Side-chain edits in a nanobody against a Devosia DUF3828 protein

The site on this target, a DUF3828 domain-containing protein from Devosia sp., posed a problem of mixed chemistry. It was built mostly from loops, with aromatic rings lying among aspartates and small residues that leave the backbone accessible. A binder had to cover nonpolar surface while accommodating polar groups that are costly to bury without a partner. All structures and outcomes here were computed rather than measured, so every effect on binding is a prediction.

Target sequence: MRPVITTILFSTLCLPAAAQPVTLTPQQVGQIFCIARLGNDMAPVGGLLTADLAATISAAEARNEEVRRGHPDEKPPLGDGIPWQAFPDYADQCEAGKVTFMMDEARVALDYAFTTYPDAGFTDTLSLRLVEDPLGTRVWRIDDIAYANGANLRAALASAFLD

Starting nanobody (VHH): QVQLVESGGGLVQAGGSLRLSCAASGSISDDYLIGWYRQAPGKQRELVATIGFGDILNYADSVKGRFTISRDNAKNTVYLQMNSLKPEDTAVYYCRHLLRRRGGLREYWGQGTQVTVSS

Here is the predicted structure of the unmutated complex.
């Protein structure tokens, strides 16, 4: 009489050991932002926004188009598009500057300059938040822009359609 | 084309006051930057006071607390109130405007007005 040992094999779903993902630092996010500004093409920045900011921007763009269609003889509230910087029609230099870390947040200086008018430069600030992507990777994303004059992107988008 | 006309310069004793004016031929309400600069003999032109976008004020350390920049948009005029004047404030004072134009900022300067501070 031989005892039958029933071995129960539990197949655990082992998630693949992810290769260490290449993620952008706050400095590198700022560098890409500057490249997009100087190139007048914000497509590279679209993937670097928080989901909430991206949705806010998309809603503002849709609302601006609705107003434009309803009032074709008038300039819409956002005019030429999303106000990505304090003074949209002017600077020929942009550098990612000082980075300040605070827990799950970072701030990146964006130092704009005019080659011809060196005393006319200004600094905006990217507000970054550390978020998780769908794979659990912690990544830095742009959540707001603080303008040199004390205003910010989120407030500008929220107020554009009031009154 | 913007025309800038400066006035209010002259000779004054140390401790005295002057008010410089810069009248523009067009609206100044949407200028990117408006300001006053000065150049003493043998020196480089230096910033004195500016009003930037959003009415952000900037003063040279040497004039802070003594000079006040202001503007009157209804008169298209920028002012520099200069109090407690010192001999080292002696210079030609220039009004400067940076305006938004297609292709970027455009710079306009006044002809300058002499300020002489005697002891």

Residues are numbered sequentially along each chain, not by an antibody scheme. Each variant was made by editing the template, the best nanobody design up to that point.

The first variant, F53N with R100L, ranked worse than the starting design. In CDR2, F53 had packed against target F87 and N149, while R100 in CDR3 had only grazed target F87 and D89. The variant could not be placed confidently on the target. Loss of the aromatic ring was a plausible cause, although the two edits were not tested separately.

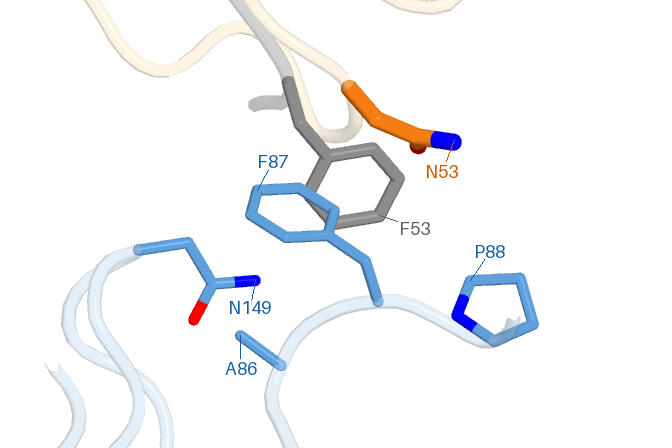
F53N is shown with target A86, F87, P88 and N149, with the old side chain in gray, the new one in orange and target residues in blue. Here and below, any dashes link polar atoms that lie close in one sampled model; the text goes by what most predictions agree on, which may be fewer bonds.

Predicted affinity rose with I56T and L105F. In CDR3, L105 had packed against target F114 and Y117 and made a backbone hydrogen bond to the latter. F105 lost that bond but kept the packing and extended it to target F87 and Y90, suggesting that a phenyl ring suited this aromatic cluster. In CDR2, T56 gave up the isoleucine's contacts with target A148 and N149. Elsewhere, binder F53 gained packing against target F122 and A148, and binder R101 formed a backbone hydrogen bond to target Y90. Both edits entered the template.

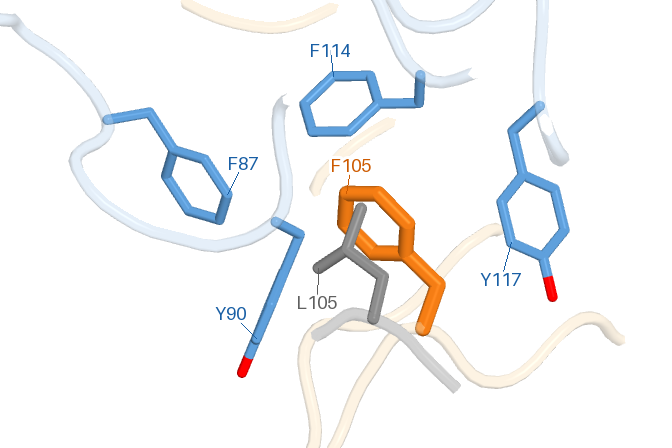
L105F is shown with target F87, Y90, F114 and Y117.

G103P with F105Q was expected to reduce affinity sharply. Binder G103 had only brushed target Y90, whereas F105 had rested against the aromatic cluster. No reliable binding pose emerged. A polar amide probably replaced the ring poorly, and proline may also have restricted the shape of CDR3.

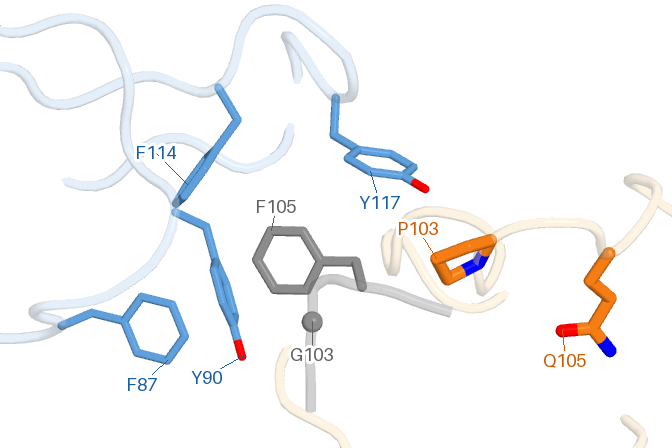
F105Q and G103P are laid onto the template's pose beside target F87, Y90, F114 and Y117.

The variant carrying L33P and F105G ranked far worse. In the template, L33 of CDR1 had packed against target A120 and F105 against the aromatic cluster, but the variant's position was uncertain. Glycine removed the ring altogether, while proline removed a backbone hydrogen-bond donor and could have distorted CDR1. Either might have accounted for the decline.

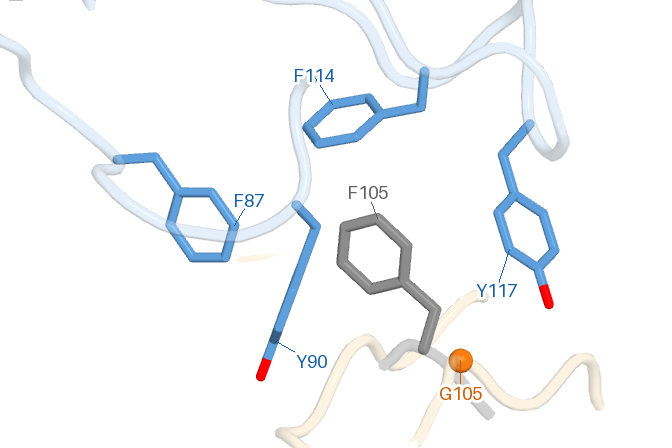
F105G is laid onto the template's pose beside target F87, Y90, F114 and Y117.

Together, D31I and G52N were expected to help. Neither position, in CDR1 and CDR2 respectively, made steady contact with the target before or after editing, and binder F53 lost its packing against target A148 and N149. The contacts therefore did not explain the gain. Both edits were carried forward.

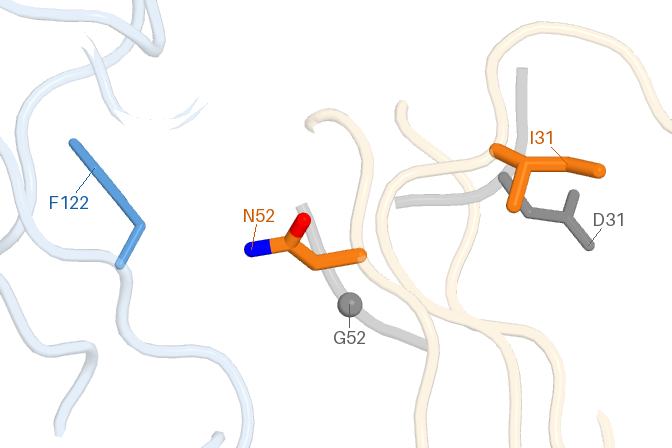
G52N and D31I are shown with target F122.

With F105N and E107L, predicted affinity fell steeply. In this template, binder F105 had lain against target F87, F114 and Y117, and E107, also in CDR3, had packed against the same tyrosine. The variant had no dependable pose. Asparagine was probably too small and polar to stand in for the ring, although losing the glutamate may have contributed.

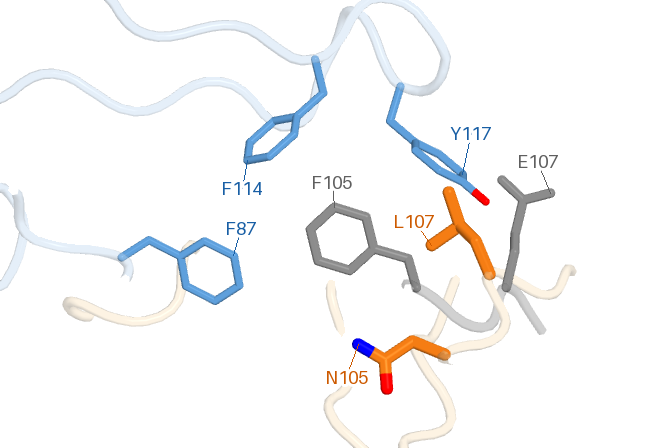
F105N and E107L are laid onto the template's pose beside target F87, F114 and Y117.

Y32E combined with R100F was expected to hurt considerably. In CDR1, Y32 had packed against target F87, F114 and A120 and hydrogen-bonded to the backbone of that alanine. Binder R100 by now packed against target F87 and formed a salt bridge with target D89. The variant could not be positioned with confidence. Glutamate would have brought a charge to a largely nonpolar patch, and phenylalanine could not have preserved the salt bridge.

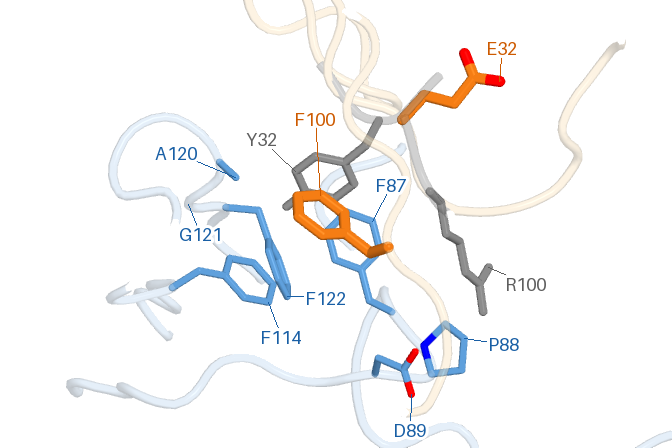
R100F and Y32E are shown with target residues including F87, D89, F114 and A120.

The pair I34V and G54A ranked better. In CDR2, G54 had made only glancing contact with target A148 and N149, whereas A54 packed against both. Binder position 34, in CDR1, had no steady target contact as either isoleucine or valine. The added methyl group offered the simplest explanation, since it reached surface that binder I56 and F53 had earlier vacated, but an indirect effect of I34V could not be excluded. This variant became the template.

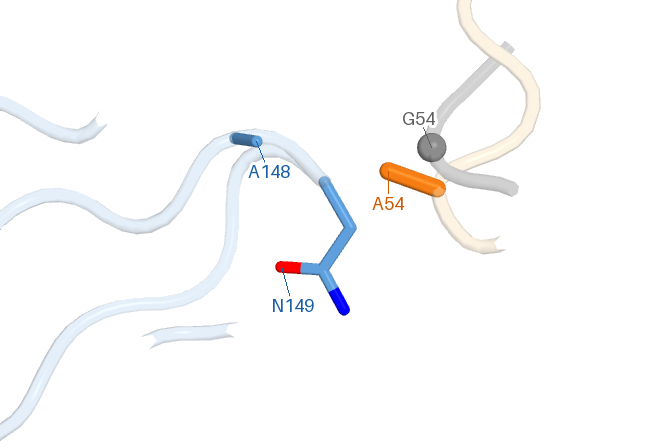
G54A is shown with target A148 and N149.

Y32D and R100G produced a large fall in predicted affinity. The edits removed the tyrosine that had both packed against the target and hydrogen-bonded to its backbone, along with the arginine that had lain against target F87 and Y90 and paired with target D89. No convincing pose was found. A short carboxylate and a glycine were presumably unable to fill either role.

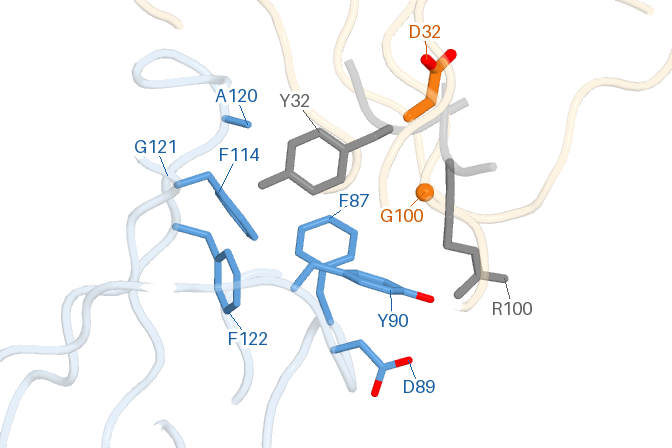
Y32D and R100G are shown with target residues including F87, D89, Y90, F114 and A120.

L33Q with R102L left predicted affinity about the same. Binder Q33 kept the leucine's packing against target A120 and added a hydrogen bond to the backbone of target D119, against which binder Y37 now also packed. In CDR3, R102 had barely reached target Y90, and L102 made no steady contact. The new hydrogen bond may only have repaid the cost of removing the amide from water. The template was unchanged.

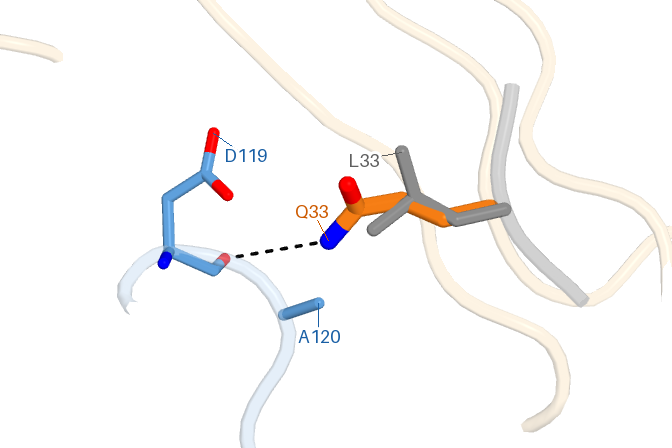
L33Q is shown with target D119 and A120.

The variant with Y32G and E107D ranked far worse. Binder G32 retained only a light touch on target F87, losing the tyrosine's packing and hydrogen bond, while D107 still packed against target Y117. Binder L33 moved from target A120 to D119, and binder R100 lost its packing against target Y90. Because position 107 kept its charge and its contact, the missing tyrosine was the likelier cause.

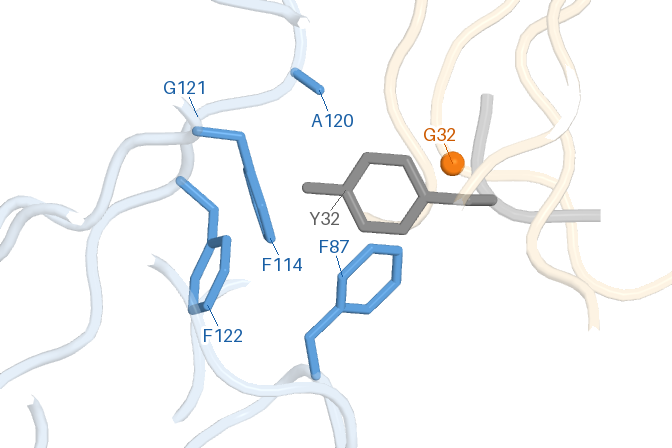
Y32G is shown with target F87, F114, A120, G121 and F122.

Y32W with F53N was expected to reduce affinity greatly. Binder W32 preserved the tyrosine's contacts, including a hydrogen bond to the backbone of target A120, and also reached target F122. Binder F53 had packed against target A86, F87 and F122, of which N53 kept only F87. In addition, binder A54 lost its packing against target A148, and binder R100 and F105 lost theirs against target F87. The decline could have reflected the missing ring at position 53, displacement of neighbors by the bulkier tryptophan, or both.

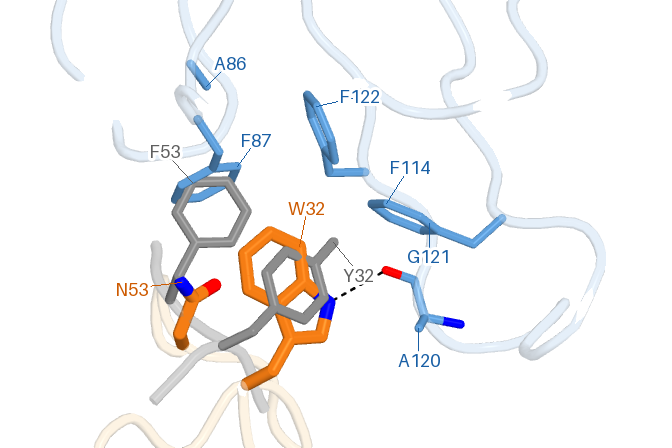
Y32W and F53N are shown with target residues including A86, F87, F114, A120 and F122.

Predicted affinity fell sharply after T56Y and F105W. Binder T56 had just skimmed target A148, and F105 had fitted against target F87, Y90, F114 and Y117. The variant could not be placed reliably. Tryptophan, though aromatic, may have been too large for the cluster, or the tyrosine may have crowded the CDR2 edge of the interface.

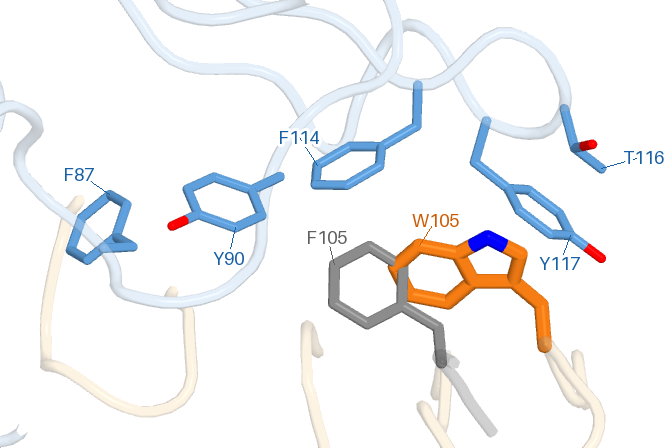
F105W is shown with target F87, Y90, F114, T116 and Y117.

L98S and G104D, both in CDR3, were expected to hurt substantially. L98 had packed against target Y117, and G104 had lightly touched target Y90. Modeling gave no trustworthy pose. Serine probably offered too little nonpolar surface to the target's tyrosine, while aspartate added charge and may have disfavored a loop shape that glycine allowed.

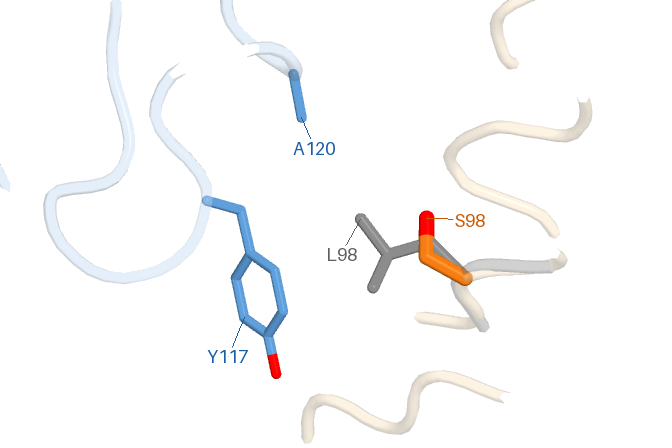
L98S is laid onto the template's pose beside target Y117 and A120.

L98F with R101P ranked far worse. Binder F98 kept contact with target Y117 and added target A120, but P101 lost the arginine's backbone hydrogen bond to target Y90, and the pose shifted. Binder Y32 lost its packing against target F114 while gaining a hydrogen bond to the backbone of target G121. Binder L33 traded target A120 for D119, and binder F53 traded target A86 for A148. The larger ring or the rigid proline may have pushed the nanobody into a less favorable fit.

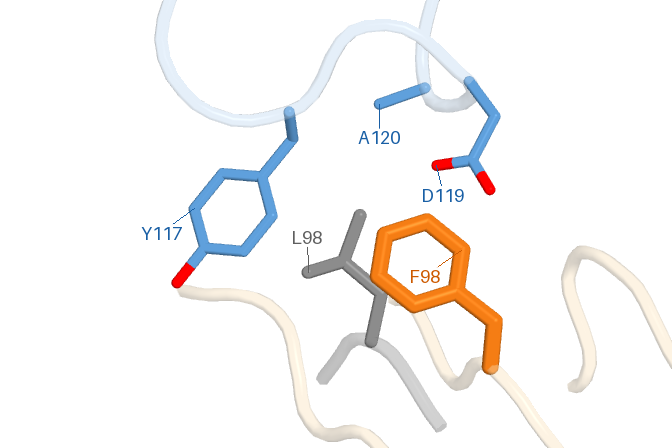
L98F is shown with target Y117, D119 and A120.

The best design overall was the template established by I34V and G54A, which also carried D31I, G52N, I56T and L105F. It ranked far better than the starting nanobody, and its interface was predicted with moderate confidence.

Final sequence: QVQLVESGGGLVQAGGSLRLSCAASGSISDIYLVGWYRQAPGKQRELVATINFADTLNYADSVKGRFTISRDNAKNTVYLQMNSLKPEDTAVYYCRHLLRRRGGFREYWGQGTQVTVSS

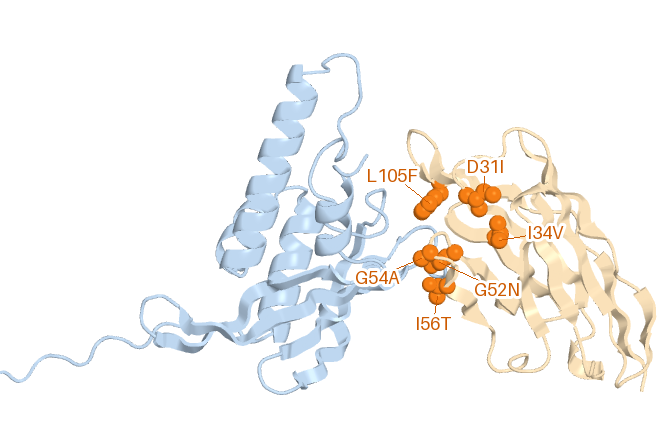
The whole final complex is shown with the target in pale blue, the binder in pale orange and the side chains that differ from the start as orange spheres.

The predictions favored a binder that met the target's aromatic residues with rings of moderate size. Phenylalanine at binder position 105 spanned target F87, Y90, F114 and Y117. Tyrosine at 32 combined packing with a hydrogen bond to the backbone of target A120, and phenylalanine at 53 covered target A86, F87 and F122. Around this core, leucine at 98 and glutamate at 107 lay against target Y117, a small alanine at 54 met target A148 and N149, and position 33 accepted leucine or glutamine. The target's aspartates had polar partners: D119 in binder R96 and framework Y37, and D89 in binder R100.

Since edits came in pairs, the case against any single one remained an inference. With that limit, the predictions favored avoiding small or nonaromatic polar replacements for the three rings, tryptophan at 32 or 105, serine or phenylalanine at 98, loss of the arginine at 100, and proline in the contacting loops.